Fitting a nanobody to a helical surface of an oak TOR-like kinase

How does a binder hold on to a surface where greasy side chains lie right beside long, charged ones? Here leucines, isoleucines and prolines share a set of helices and short loops with lysines and arginines, so a partner has to cover the hydrocarbon without stranding polar groups away from water. Our target is serine/threonine-protein kinase TOR-like isoform X1 from Quercus lobata, possibly just one domain of it.

The target sequence is: MQRRKCKLLDCLIRKCERLILPYIVPIHKALVARLLEGTGVNVNNCIIRGVLVTVGDLTRVGGYLTRQYIPEHMPLIVEALLDGAAITKREVAVVTLGQVVQSTGHVTLFLRYVIIP

The starting nanobody is: QVQLQESGGGLVQAGDSLRLSCAASGRTISDYSMGWFRQAPGKEREFVAASYGENEYADSVKGRFTISRNNAKNTVYLQMNSLKPEDTAVYYCVALHLALRYLLEEAKYDRYWGQGTQVTVSS

Here is the predicted structure of the unmutated complex.
């Protein structure tokens, strides 16, 4: 159920492109909240993967407009990258990070979190 | 339900102007993000322009195309100037309303597409 709602939102973002821009703030806040919930005491990698995919697509569509929200997403993306036991989650996190760097030009933030923790 | 009816397409020559209209019925467009997509033969549908209090444009049309609204007529327009053969496509009007609350659990959306109008630009 929860994965279906995130997958539905991701599909909407991909198909509607910049039509979703007036909703970027509420979408961002909902994704951060969901990602934090998935990384709580009972880690849920299915939720985390679904949210990471959606964050990546939102960043691609929103481009520069998402720049101010990247600091809230980036630590959670990096946490997913560093979870050695969750291979599929790491693979998604790599793709999401690439989309964030390409869409916003945050190369310095990438170096900060990936190379120098 | 929202129904969208495009009009104003046709055959024009490069450099000409054309204005597309999208008349909405069923609900007022003031609550919707309104926009235009286009699809050329053999290509994926691509974003052209959106209006939601601010206007957004694809890079390929910026400076040539203008999106506008007339809320009293419940209609959205796409003014296309300096048309190029590369602008040849079926143009679709689209309306989106997204209601999103707490942790995505109450995500609801309405998305409507028109039937499309053909724009052909000859050289």

Residues are numbered sequentially along each chain, not by an antibody scheme. Every structure and outcome here comes from a computer prediction, and none from an experiment.

At the start, the nanobody's CDR1, CDR2 and framework gather around the target's stretch from Cys16 to Pro22, while its long CDR3 lies across the neighboring helices. We compare each candidate with the current lead, and carry its changes forward only if it takes over.

Candidate 1 is Ala50Ile + Glu56Tyr, both in CDR2, where Ala50 rests against the target's Leu19 and Glu56 against its Leu21. Modeling suggests that the binder loses a great deal of affinity. No reliable bound arrangement emerges. Both side chains grow, so crowding is plausible, but this pair alone cannot tell us which is responsible.

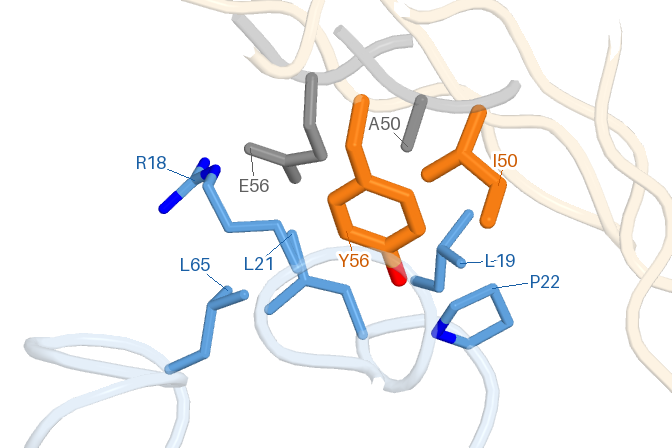
Ala50Ile + Glu56Tyr near the target's Arg18, Leu19, Leu21 and Pro22, with old side chains gray, new ones orange and target residues blue. Each close-up shows one of several predicted models, with close polar atoms joined by dashes; the discussion ignores those that don't recur across predictions.

Candidate 2 is Ser33Ala, in CDR1. The serine touches the target's Leu19 and hydrogen bonds to its backbone. The model expects binding to fall sharply, and cannot place the nanobody with confidence. Alanine is simply serine without the hydroxyl, so that hydrogen bond is probably an important anchor.

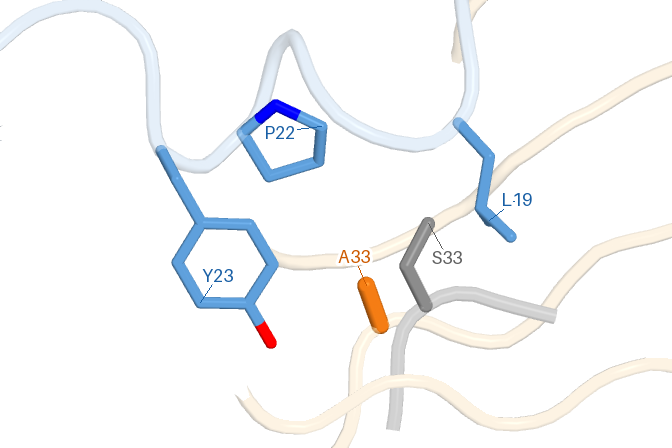
Ser33Ala beside the target's Leu19, Pro22 and Tyr23.

Candidate 3 combines Ser33Asn + Leu96Phe. Ser33 has its bond to the target's Leu19, while Leu96, in CDR3, nestles among the target's Leu12, Cys16, Leu19, Ile20 and Tyr23, with a backbone hydrogen bond to Tyr23. The prediction is a worse binder, with an uncertain pose. Asparagine may be too long to reproduce the serine's bond, or phenylalanine too bulky for the leucine's niche.

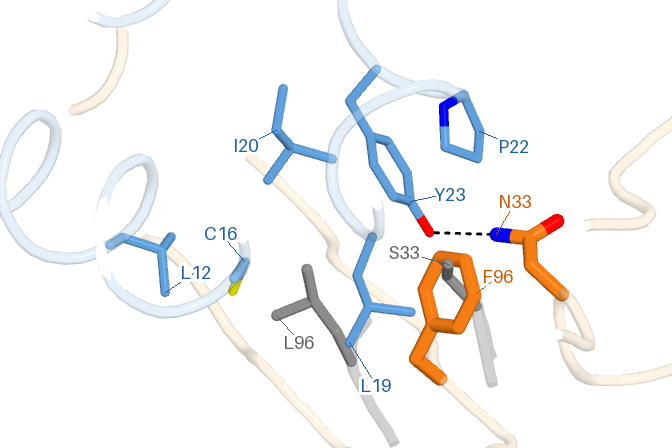
Ser33Asn + Leu96Phe among the target's Leu12, Cys16, Leu19, Ile20 and Tyr23.

Candidate 4 is Tyr57Ile, at a CDR2 position that hydrogen bonds through its backbone to the target's Arg18. Relative to the starting design, it is predicted to bind better, and it becomes the current lead. Isoleucine keeps the same bond and adds no contact, so its own contacts do not explain the gain. Perhaps a beta-branched residue steadies this strand.

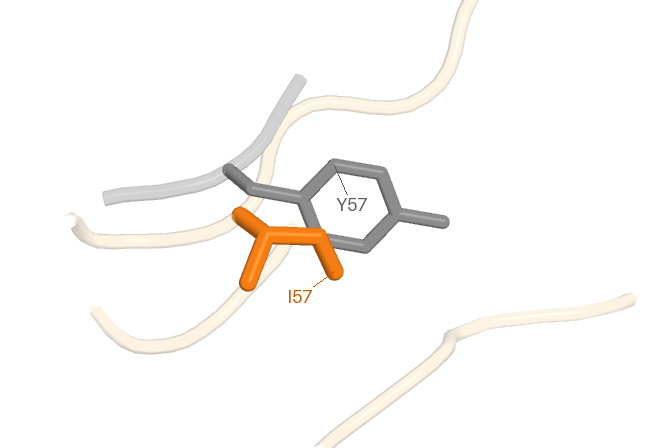
Tyr57Ile, with no target residue close enough to be drawn.

Candidate 5 takes Glu56Tyr by itself. In the current lead, Glu56 lies against the target's Arg18 and Leu21 and forms a salt bridge with the arginine. Modeling suggests a large loss of affinity, and the complex is no longer well defined. A neutral ring cannot pair with arginine's charge as a carboxylate does, and it may also be too broad here.

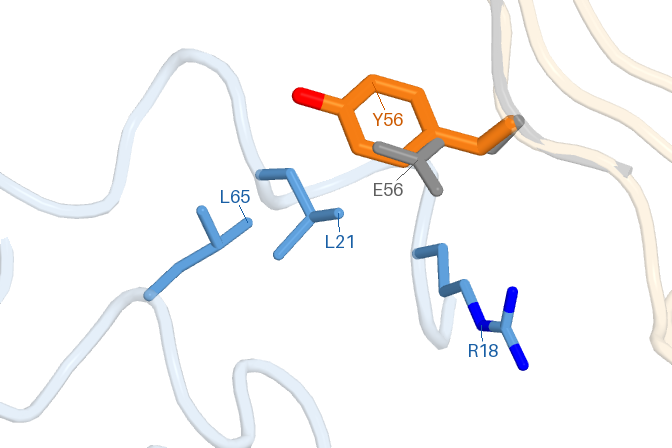
Glu56Tyr, laid onto the earlier design's pose, near the target's Arg18, Leu21 and Leu65.

Candidate 6 is Tyr52Arg, replacing a CDR2 ring that covers the target's Leu21 and Pro22. Binding is expected to drop steeply, and no convincing pose is found. Aromatic rings sit well against proline and leucine, whereas arginine likely gives up that flat surface and brings positive charge toward the target's Arg18.

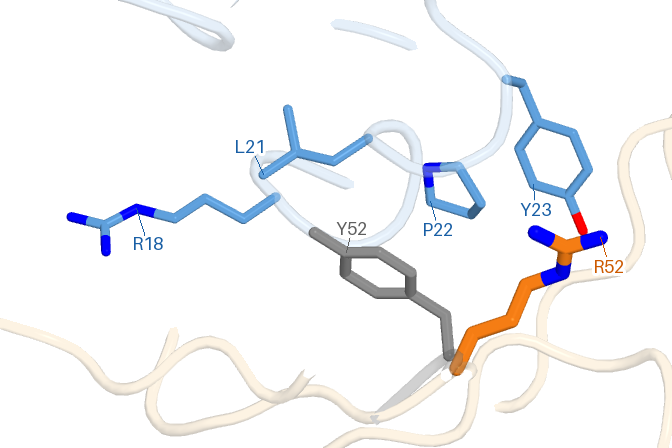
Tyr52Arg, laid onto the earlier design's pose, near the target's Arg18, Leu21, Pro22 and Tyr23.

Candidate 7 is Glu56Met + Tyr109Pro. Glu56 pairs with the target's Arg18 and touches Leu21, while Tyr109, in CDR3, lies on the target's Leu8 and Leu12. The computed result is a much worse binder that the model cannot dock reliably. Methionine removes a charge, and proline removes a ring while constraining the backbone, so either could be to blame.

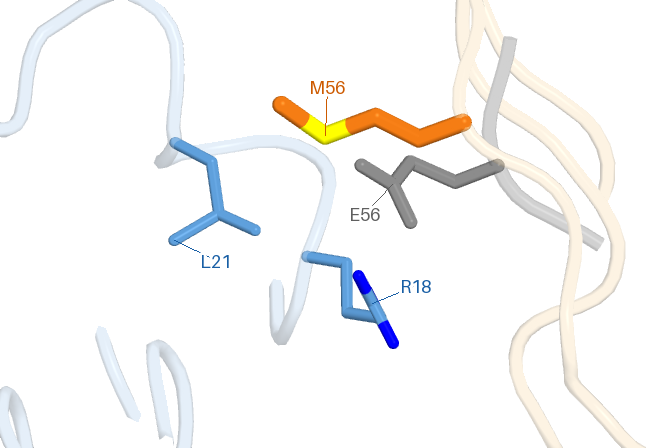
The Glu56Met change beside the target's Arg18 and Leu21.

Candidate 8 is Ala50Leu, at the CDR2 methyl group that meets the target's Leu19. Relative to the current lead, it is predicted to bind far worse, and its placement becomes unclear. With isoleucine also faring badly in candidate 1, we can infer that there is little spare room here, even for a hydrophobic side chain.

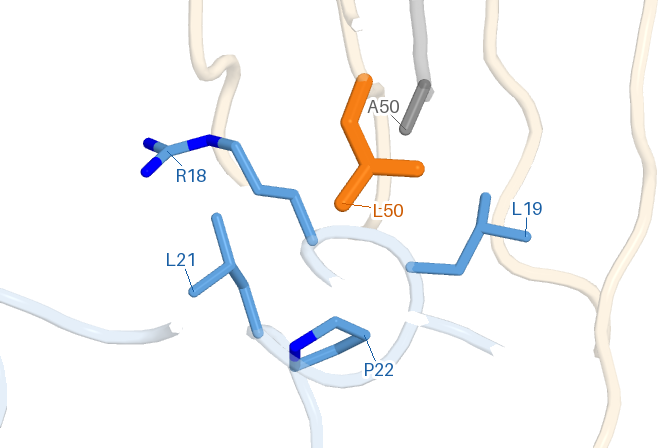
Ala50Leu near the target's Arg18, Leu19, Leu21 and Pro22.

Candidate 9 is Tyr109Arg, exchanging the ring that lies over the target's Leu8 and Leu12. Modeling suggests that much of the affinity is lost, with no dependable pose remaining. The two leucines presumably want a broad nonpolar cover, which neither arginine nor the earlier proline supplies.

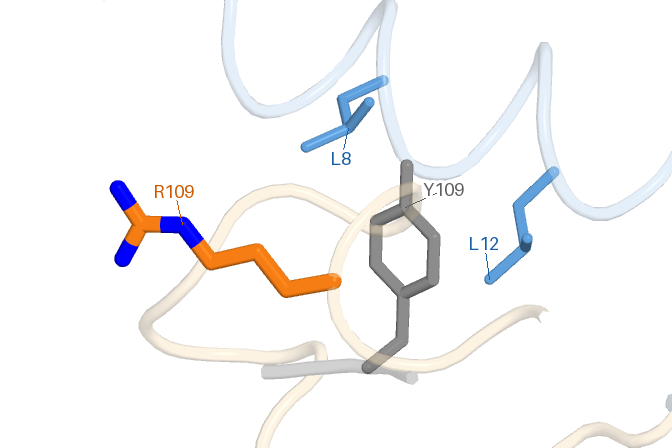
Tyr109Arg, laid onto the earlier design's pose, beside the target's Leu8 and Leu12.

Candidate 10 is Asn55Thr + Glu106Tyr, in CDR2 and CDR3 respectively. Neither original residue makes steady contact with the target. The model expects binding to fall a long way, and settles on no trustworthy arrangement. The contacts offer no explanation, though altered loop shape or the loss of a negative charge near a basic target might contribute.

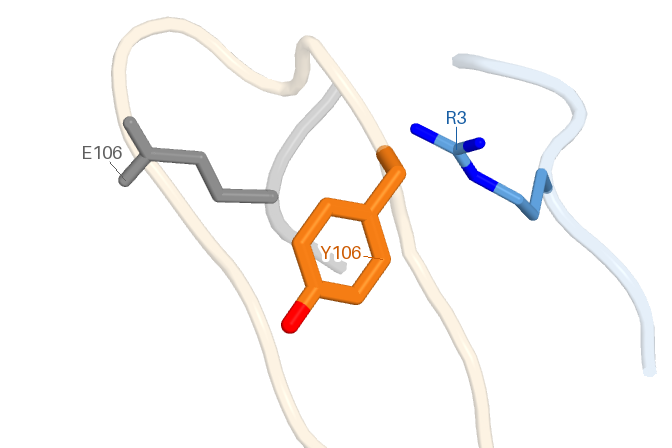
The Glu106Tyr change near the target's Arg3.

Candidate 11 is Ala107Leu, at another CDR3 position with no lasting target contact. It is predicted to be a better binder and becomes the current lead. The leucine now reaches the target's Leu8 and Leu9, and the binder's Leu104 picks up a contact with the target's Ala30. The longer side chain likely covers a hydrophobic patch that alanine could not reach.

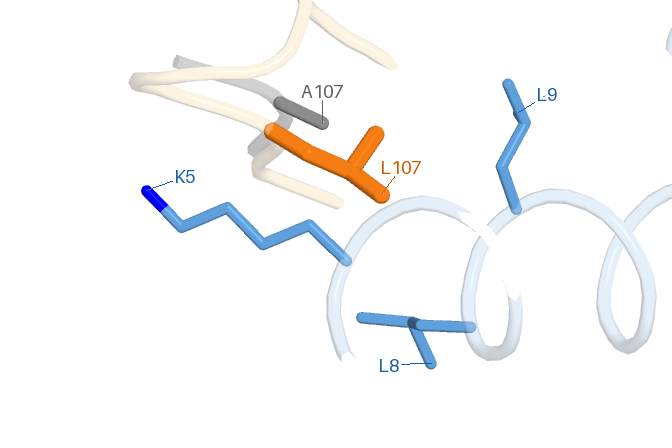
Ala107Leu beside the target's Lys5, Leu8 and Leu9.

Candidate 12 is Leu103Phe + Leu107Arg, both in CDR3. Leu103 touches the target's Ala30 and Ala33, and Leu107 its Leu8 and Leu9. Relative to the current lead, this one is expected to bind much worse, and the pose is unresolved. Arginine would put charge on a leucine patch near the target's Lys5, but the larger ring at 103 could also be at fault.

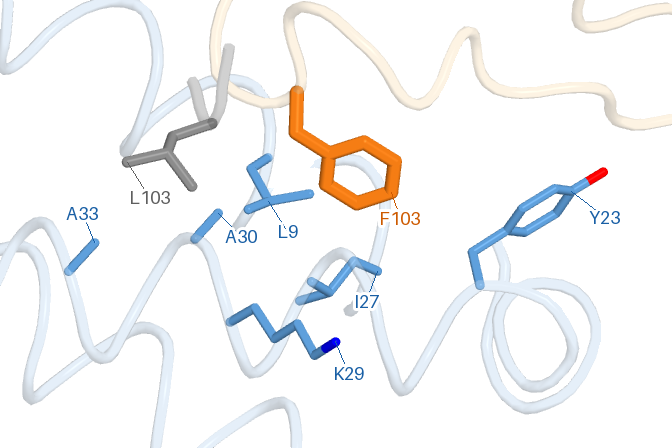
The Leu103Phe change, laid onto the earlier design's pose, near the target's Ile27, Lys29, Ala30 and Ala33.

Candidate 13 is Glu105Gln, at a CDR3 residue whose backbone hydrogen bonds to the target's Lys5. Modeling suggests that the binder retains about the same affinity, so the lead stands. Glutamine only grazes the target's Gln2 and Lys5, which implies that neither the charge nor that bond is essential in this design.

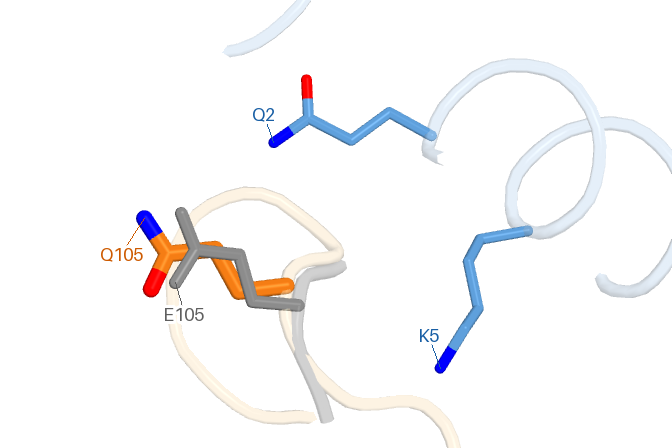
Glu105Gln near the target's Gln2 and Lys5.

Candidate 14 is Glu106Asp + Arg111Phe, both in CDR3. Glu106 just brushes the target's Lys5, and Arg111 now has only slight contact with its Leu12, Lys15 and Cys16. The model expects binding to rise, making this the current lead. Phe111 settles against the target's Cys16, while Asp106 has no steady partner. Elsewhere, the binder's Glu105 gains a salt bridge to Arg34, its Leu107 gains a backbone hydrogen bond to Lys5, and its Leu103 leaves Ala33. A ring may suit this spot better than a positive charge near the target's Lys15, but we cannot divide the credit between the changes.

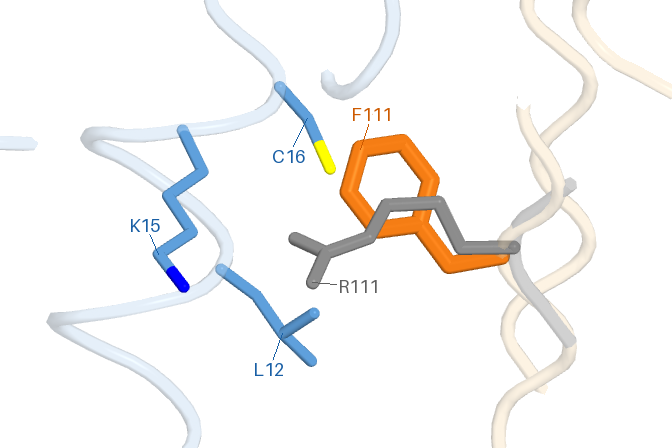
The Arg111Phe change beside the target's Leu12, Lys15 and Cys16.

Candidate 15 is Leu100Val, shortening a CDR3 side chain that meets the target's Pro26, Ile27 and Ala30. Predicted binding is essentially unchanged, and we keep the leucine. Valine holds Pro26 and Ile27 but misses Ala30, while the binder's Leu98 gains contact with Ile27. The binder's Leu104 and Glu105 let go of Arg34, and its Leu107 loses the bond to Lys5, suggesting that these outer contacts are dispensable or readily offset.

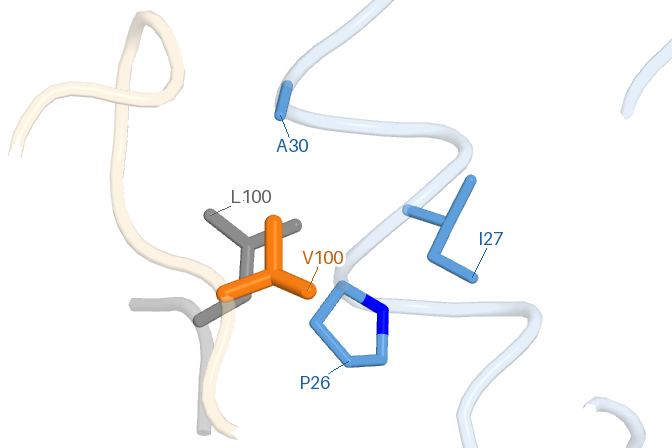
Leu100Val beside the target's Pro26, Ile27 and Ala30.

Candidate 16 is Leu104Ile, where CDR3 lies against the target's Cys6, Ala30 and Arg34. Relative to the current lead, it is predicted to bind about the same, and is not adopted. Isoleucine keeps those neighbors and also touches the target's Lys5 and Leu9. Either isomer seems to fill the space adequately, so extra contacts need not mean a gain.

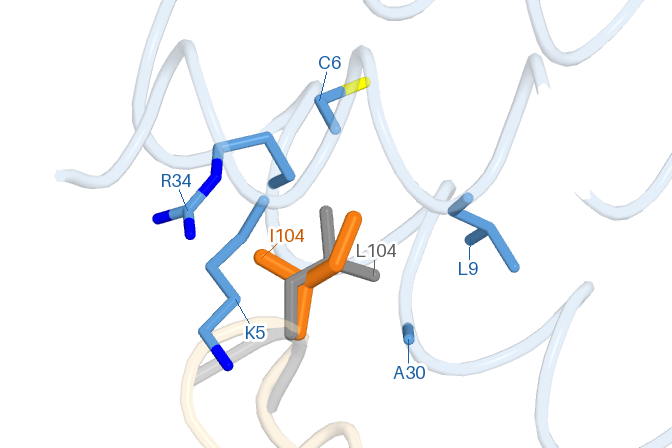
Leu104Ile among the target's Lys5, Cys6, Leu9, Ala30 and Arg34.

Candidate 17 is Asp59Ser, at a CDR2 residue only loosely in touch with the target's Arg18. Modeling suggests that affinity is retained at about the same level, and the lead stays. Serine's contact is equally faint, so the aspartate's charge apparently contributes little from here.

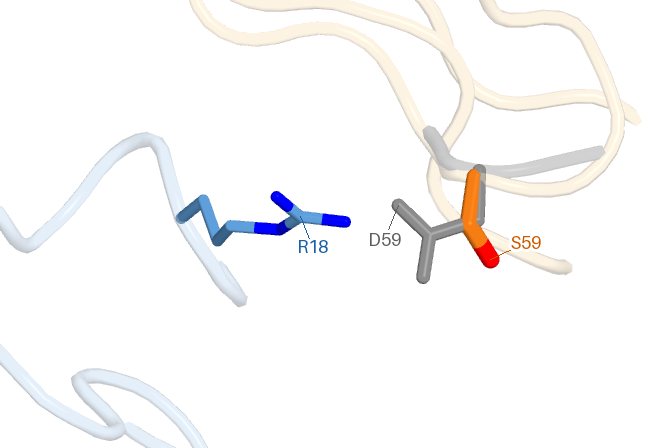
Asp59Ser near the target's Arg18.

The best design overall is candidate 14, carrying Tyr57Ile + Glu106Asp + Ala107Leu + Arg111Phe. It is predicted to bind far better than the start, although confidence in its interface is only moderate.

Its sequence is: QVQLQESGGGLVQAGDSLRLSCAASGRTISDYSMGWFRQAPGKEREFVAASYGENEIADSVKGRFTISRNNAKNTVYLQMNSLKPEDTAVYYCVALHLALRYLLEDLKYDFYWGQGTQVTVSS

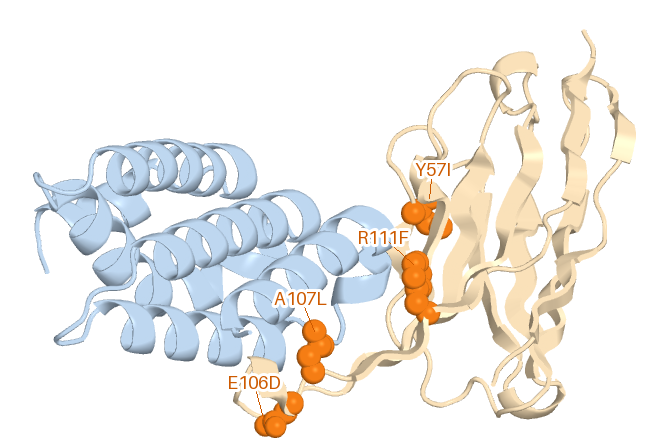
The whole final complex, with the target pale blue, the binder pale orange and the side chains that differ from the start as orange spheres.

So what does this target want? The predictions favor a close fit around its Leu19, with the binder's Ser33 hydroxyl bonding to the backbone, a small Ala50, and hydrophobic Phe37, Phe47, Val94 and Leu96 alongside. They favor an aromatic residue at binder position 52 over the target's Leu21 and Pro22, glutamate at 56 beside Arg18, and isoleucine over tyrosine at 57.

Along the helices, the predictions favor nonpolar cover from CDR3: Leu107 and Tyr109 over the target's Leu8, Leu9 and Leu12, and Phe111 on Cys16, the last tested only together with Asp106. Binder positions 100 and 104 tolerate a similar aliphatic residue, and the charges at 59 and 105 look optional. What the models discourage is extra bulk at 50, losing the hydroxyl at 33, giving up the glutamate at 56, and putting arginine where a ring covers the target's leucines.